Design of a nanobody against a bacterial plasmid stabilization protein

Target, a bacterial plasmid stabilization protein: MKYNIELAQEAAADVDELFYADKKLLARILKKIESLADNPREGKALTGNHKGEFSLRVGAYRIVYELNTSGHIIFILTIKHRKHVY

Starting nanobody, numbered sequentially along its chain: EVQLLESGGGLVQPGGSLRLSCAASGFVFFINAMSWVRQAPGKGPEWVSGISGSDSNTYYADSVKGRFTISRDNSKNTLYLQMNSLRAEDTAVYYCARTAYDGGRWTENYRGQGTLVTVSS

In silico complex, binder last:
């Protein structure tokens, strides 16, 4: 089942930064995000203070997201270099 | 830089129709949620309609439900608002906005210059 993608404010700003800094990397990240719509549990489930969130790696970057399964929505929370994200 | 440029406003009689367009550039259009906000003379801004990045989910204020239709063409980086059955109270400057969806709330982060819609007999 295909999920809808929504960006949180921080993730929208992260996409903007990549758009100007590294469009090739951003294209890879966006392709991976689109693949989540068909496989929303592809990421690794996070634990502790981040329980309910998932992490998916693209190169040196991590996509952190959460799911609204009843609404079929993937909320992209952040897209950061892995030194700054789980 | 993020740019949002609205067009399609004008003078129309009550019961008439208009289609607003918003040309977007400087950001990844297809993944960002978009909305229309209007501001009538002497009033505060009023959220009108929103659409998800994937265009599967659309949302409307009660005051326009059934009369207005939001849509987008991601291949043209363009947001639309089809306004039918226009009424005097629809008179406003209409703004295209980029928004983020956080917990059931639309929070705008960029807004265009606006296009004036006047509904008058």
């Amino acid at each position: 089942m295909k999920y809808n993608i929504e960006l949180a404010q921080e993730a929208a700003a992260d996409v903007d930064e990549l758009f100007y800094a590294d469009k090739k990397l951003l294209a890879r990240i966006l392709k991976k995000i689109e693949s989540l719509a068909d496989n929303p549990r592809e990421g690794k489930a996070l634990t502790g203070n981040h329980k309910g969130e998932f992490s998916l790696r693209v190169g040196a970057y991590r996509i952190v997201y959460e799911l609204n399964t009843s609404g079929h929505i993937i909320f992209i929370l952040t897209i950061k270099h892995r030194k700054h994200v789980y | 830089e993020v740019q949002l440029l609205e067009s399609g406003g004008g003078l129309v009689q009550p019961g008439g129709s208009l289609r607003l367009s918003c040309a977007a550039s400087g950001f990844v259009f297809f993944i960002n949620a978009m909305s229309w906000v209007r501001q009538a003379p002497g009033k505060g801004p009023e959220w009108v309609s929103g659409i998800s990045g994937s265009d599967s989910n659309t949302y409307y204020a009660d005051s326009v439900k059934g009369r207005f239709t939001i849509s987008r063409d991601n291949s043209k980086n363009t947001l639309y608002l089809q306004m039918n059955s226009l009424r005097a109270e629809d008179t406003a400057v209409y703004y295209c906005a980029r928004t983020a969806y956080d917990g059931g709330r639309w929070t705008e982060n960029y807004r265009g210059q606006g296009t004036l819609v006047t509904v008058s007999s």

All structures and binding outcomes described here were computed, not measured.

The first candidate, G26->S/F27->M/A100->L, was strongly disfavored by the calculation relative to the starting nanobody. Originally, the backbone of G26 in CDR1 hydrogen-bonded to target Y20, F27 grazed target D16 and F19, and A100 in CDR3 rested against target Q9. The variant could not be placed reliably on the target, so no single swap could be blamed. The starting design remained the current lead.

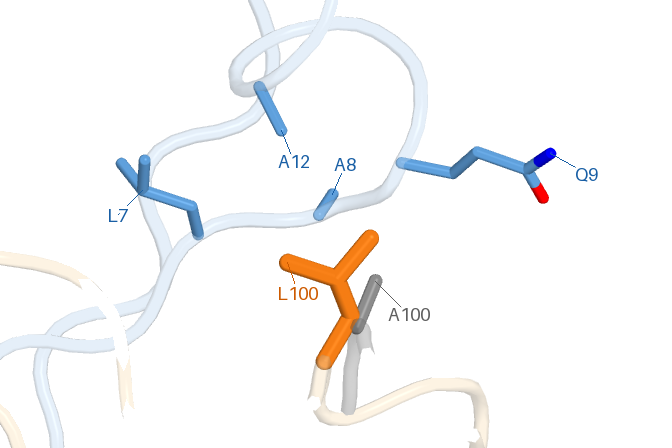
A100->L beside target L7, A8, Q9 and A12, with the old side chain gray, the new one orange and target residues blue. Here and below, any dashes link polar atoms that lie close in one sampled model; the text counts only contacts that most of the models share.

The swaps S54->T/A100->I/N109->H were favored, and this candidate became the current lead. In CDR2, T54 kept a hydrogen bond to target N4 and added backbone hydrogen bonding with N4 and I5, along with packing on I5. I100 reached beyond target Q9 to A8 and F75, while H109 lay against Q9 where asparagine had hydrogen-bonded. Binder Y101 shifted from target F75 to E6. Better strand contact and more nonpolar burial may both have helped.

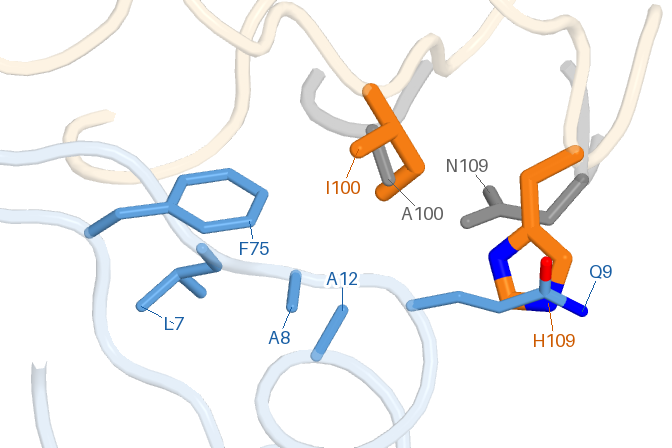
A100->I and N109->H near target A8, Q9 and F75.

G26->I/F30->H/I100->Y was heavily disfavored. In the current lead, G26 bonded to target Y20, F30 lay on the helix bearing target L30 and E34, and I100 covered target A8, Q9 and F75. No dependable pose emerged to show which change was responsible.

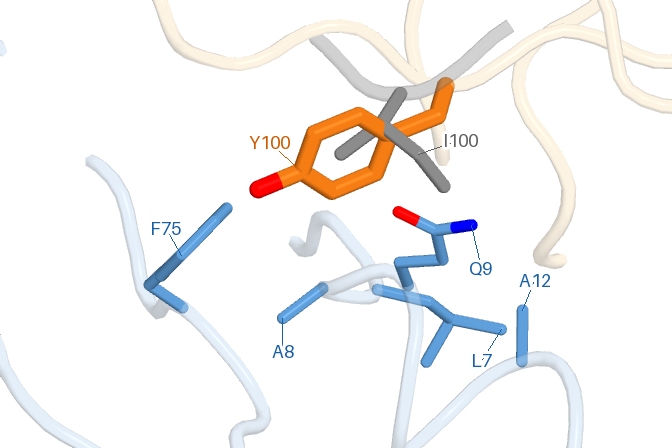
I100->Y with target L7, A8, Q9 and F75.

The single swap G103->F was disfavored by the calculation. Glycine had only brushed target I73, whereas phenylalanine packed against both I73 and N68. The added contact did not explain the result; possibly the loop needed the backbone freedom of glycine.

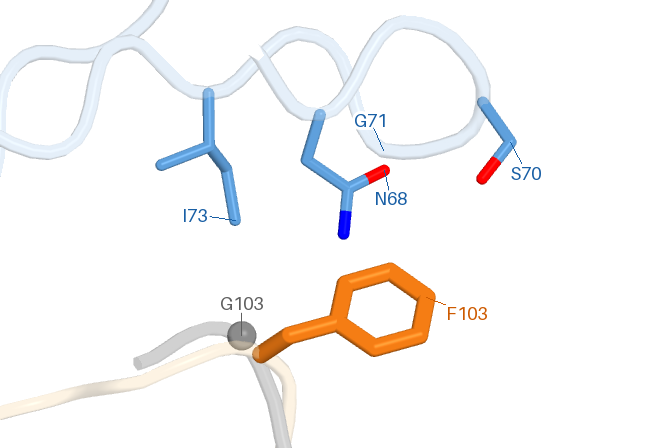
G103->F next to target N68 and I73.

Next came F30->S/I100->P/D102->Y, which the calculation disfavored by a wide margin. Serine removed the ring that had met target L30 and E34, proline constrained the backbone near target A8 and Q9, and tyrosine replaced an aspartate touching target F75. Any of these could have mattered, but the modelled complex was too uncertain to tell.

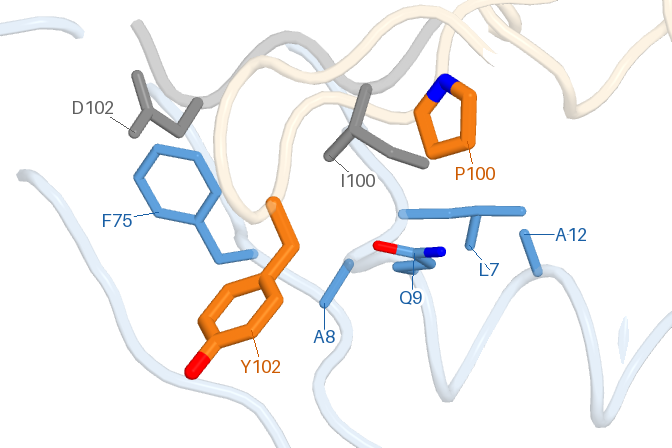
I100->P and D102->Y near target A8, Q9 and F75.

The candidate G53->K/T54->Y/D102->I was also strongly disfavored. G53 had made a backbone hydrogen bond with target E6, T54 had bonded to target N4 and I5, and D102 had touched target F75. Two bulky residues may have crowded CDR2 off this strand, although there was no trustworthy pose to confirm it.

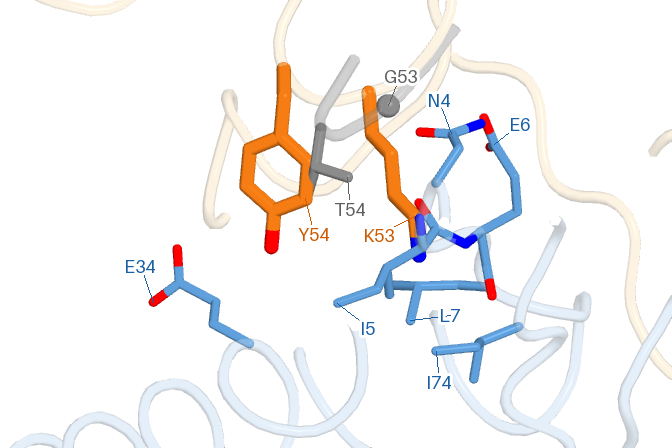
T54->Y and G53->K, laid onto the earlier design's pose, beside target N4, I5 and E6.

D55->N, tried alone, was favored and was carried into the current lead. Both residues made a backbone hydrogen bond with target N4 and packed against it, so the contacts did not account for the gain. Because the swap removed a negative charge with little change in shape, a neutral group may have been easier to bury there.

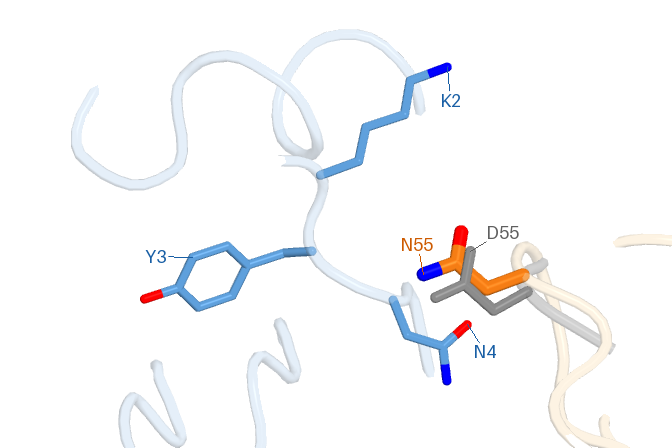
D55->N alongside target K2, Y3 and N4.

With D102->Y as its only swap, the next candidate was disfavored. Aspartate had touched just target F75; tyrosine spread over A8, E66, F75 and L77 and hydrogen-bonded to E66. However, binder G53, I100 and H109 lost their contacts with target E6, F75 and Q9, respectively. In this setting the ring seemed to gain its place at the expense of other residues.

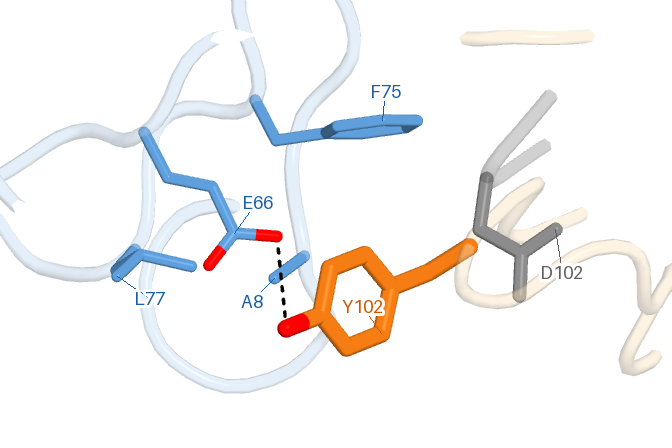
D102->Y among target A8, E66, F75 and L77.

V28->Y/S52->Y/Y101->F was sharply disfavored by the calculation. V28 had nestled among target V15, F19 and L30, S52 had skimmed target N4 and E6, and Y101 had leaned on E6. Tyrosine might have been too large for either of the first two sites, but the variant had no reliable placement.

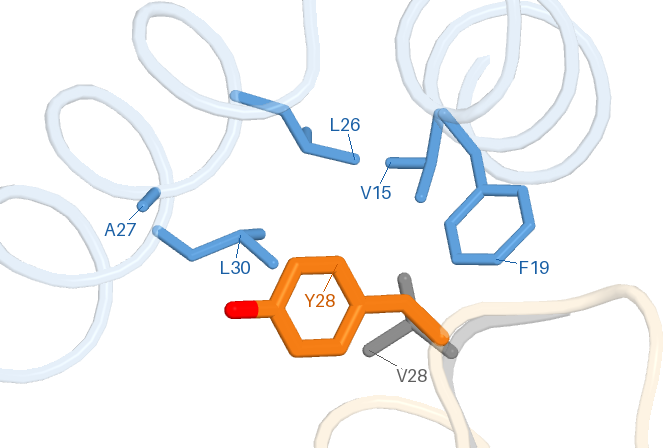
V28->Y facing target V15, F19, L26 and L30.

For I31->L/N32->P/Y101->D, the outcome was again strongly unfavorable. I31 had packed against target I5 and L7, with N32 lightly touching target L7 and A12. Proline could have distorted CDR1, and aspartate at 101 would have brought a like charge near target E6. Without a credible pose, both ideas stayed conjectural.

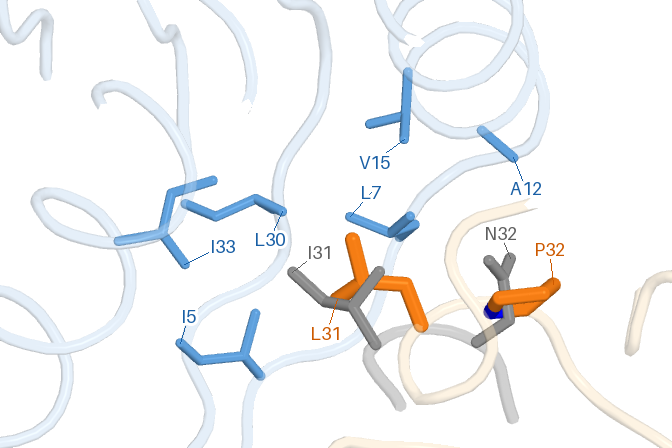
I31->L and N32->P near target I5, L7 and A12.

Y101->R was neither favored nor disfavored, so the current lead kept its tyrosine. Arginine retained the packing on target E6 and added a salt bridge to it, while binder I31 reached target L30. Those gains were perhaps offset by the loss of backbone hydrogen bonds from G53 and T54 to target E6 and N4, and of the I100 contact with target F75.

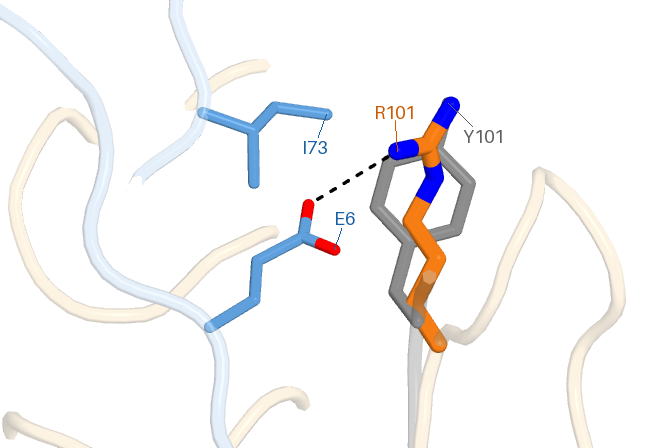
Y101->R with target E6 and I73.

The swaps T54->S/N55->D/I100->A restored three starting residues and were heavily disfavored. S54 still held target I5, but positions 54 and 55 both lost their hydrogen bonds to target N4. Alanine gave up target A8, Q9 and F75 and scarcely reached L7, and binder G53 and Y101 let go of target E6. Contact thinned in CDR2 and CDR3 together, so their shares could not be separated.

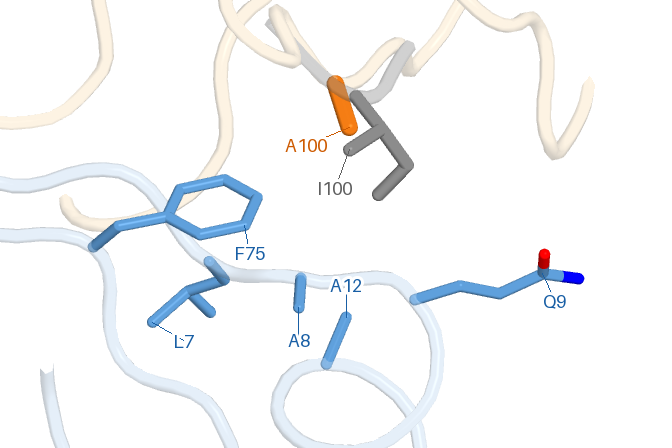
I100->A beside target L7, A8, Q9 and F75.

G53->D/N55->Y/I100->V was likewise disfavored by a large margin. D53 bonded to the backbone of target I5 in place of E6, Y55 turned from target N4 to K2, and T54 lost its bonds to N4. The shorter V100 kept only target Q9, and D102 left target F75. A new contact from I31 to target L30 apparently did not make up for these losses.

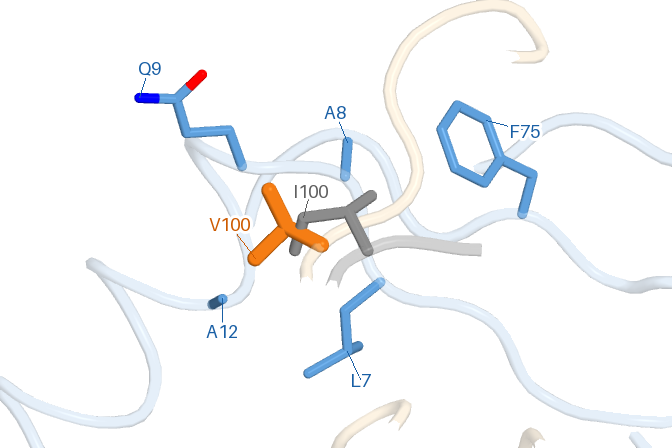
I100->V near target A8, Q9 and F75.

The following candidate carried F30->L/G53->A/R98->S, and the calculation strongly disfavored it. Serine could not reproduce the salt bridge from R98 to target D16. The other swaps altered the ring resting on target L30 and E34 and the glycine bonded to target E6. The predicted pose was too doubtful to single out a cause.

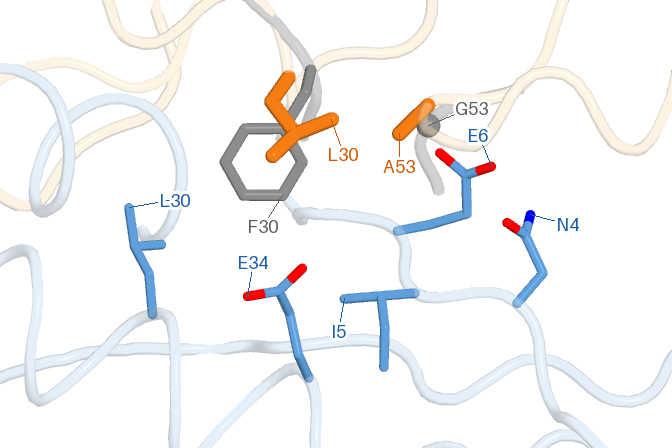
F30->L and G53->A, laid onto the earlier design's pose, near target E6, L30 and E34.

N32->F/I100->Y/D102->Y was favored by the calculation and became the current lead. Where N32 had made only glancing contact, F32 packed against the nonpolar target residues L7, A12 and V15. Y100 kept target A8 and F75 and traded Q9 for L7. Y102 kept F75, added target N68 and I73, and hydrogen-bonded to E66. Elsewhere, N55 and N57 gained hydrogen bonds to target N4, I31 moved from target L7 to L30, and V28 and G53 lost target V15 and E6, respectively. Since D102->Y alone had been disfavored, its effect probably depended on the accompanying swaps.

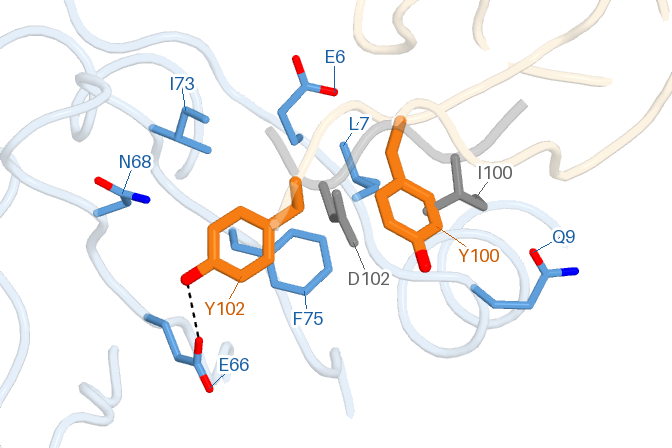
I100->Y and D102->Y among target L7, E66, N68, I73 and F75.

The calculation then met I31->F/N57->T/Y102->H and disfavored it. F31 added target L7, I33 and E34 to the I5 and L30 contacts of isoleucine, but neighboring F30 lost its hold on target L30 and E34, suggesting that the rings competed. T57 no longer hydrogen-bonded to target N4. H102 kept target E66 and F75 but fell short of N68 and I73.

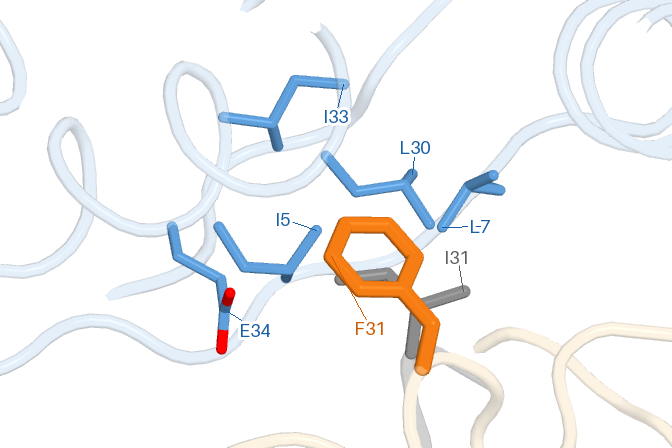
I31->F against target I5, L7, L30, I33 and E34.

A33->S/S52->T/Y100->R came out about level with the current lead and was not carried forward. Two faint contacts firmed up, with S33 hydrogen-bonding to target E6 and T52 packing on target N4. R100 held target F75 but not L7 or A8. Hydrogen bonding to N4 passed from N55 to T54, N55 lost target Y3, and I31 lost target L30. The gains and losses may simply have cancelled.

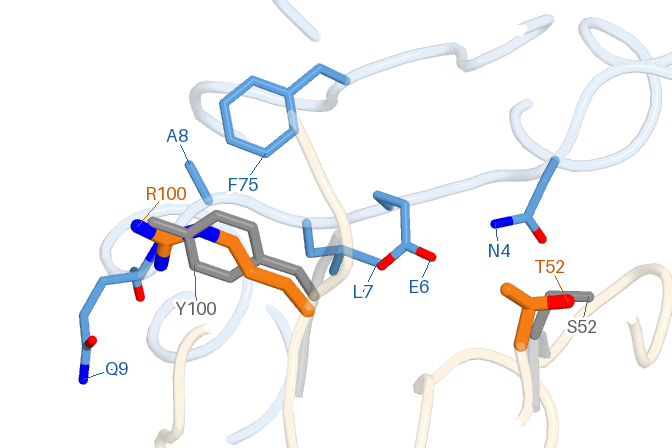
Y100->R and S52->T near target N4, L7, A8 and F75.

The lone swap Y102->R was disfavored. Arginine formed a salt bridge with target E66 and still touched F75, but it lacked the packing of tyrosine on N68 and I73. Binder Y59, Y101 and H109 also lost contacts with target N4, I73 and L7, respectively, though Y100 gained target Q9. A broad ring with a hydroxyl seemed to suit this surface better than a positive charge.

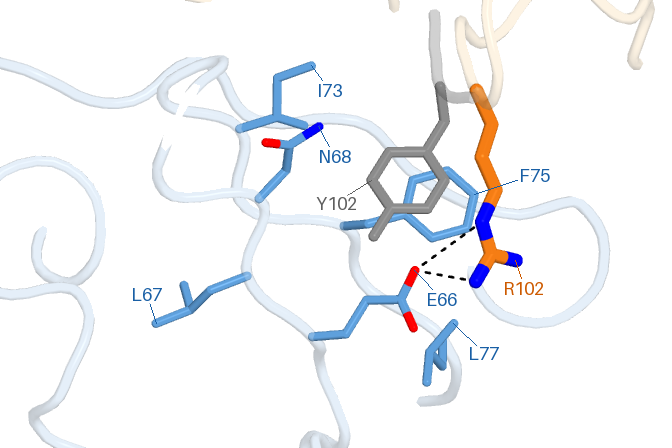
Y102->R beside target E66, N68, I73 and F75.

The best design overall carried N32->F/S54->T/D55->N/A100->Y/D102->Y/N109->H. The calculation strongly favored it over the start, and its interface was predicted with confidence.

Final nanobody: EVQLLESGGGLVQPGGSLRLSCAASGFVFFIFAMSWVRQAPGKGPEWVSGISGTNSNTYYADSVKGRFTISRDNSKNTLYLQMNSLRAEDTAVYYCARTYYYGGRWTEHYRGQGTLVTVSS

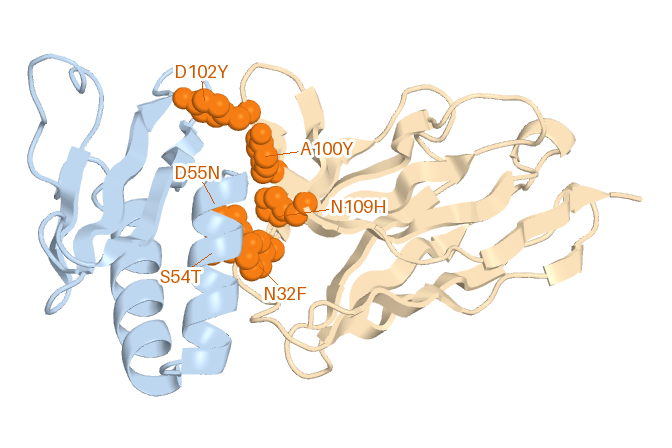
The whole final complex, with the target pale blue, the binder pale orange and side chains that differ from the start as orange spheres.

The predictions favored a binder that covered the target's helices with nonpolar CDR1 side chains: a compact V28 on target F19, L26 and L30, an aromatic F30 on target L30 and E34, an aliphatic I31 on target I5 and L30, and an aromatic F32 on target L7, A12 and V15. In CDR2 they favored neutral hydrogen-bonding groups around target N4, supplied by N55, N57 and Y59. Asparagine over aspartate at 55 was the only gain isolated by a single swap.

In CDR3, the preferred design paired R98 with target D16 and set H109 against target L7, Q9 and A12. Tyrosines at 100 to 102 covered the surface around target L7, I73 and F75, with Y102 bonding to E66. F32, Y100 and Y102 were favored as a set, and arginine was tolerated at 101 and, alongside other swaps, at 100.

The predictions argued against phenylalanine at 103 and arginine at 102. Less certainly, because the swaps came in groups, they argued against small residues at 100 and against replacing G26, V28, F30, I31, G53 or R98. Extra packing or a new salt bridge did not by itself improve predicted binding, and often came with lost contacts elsewhere.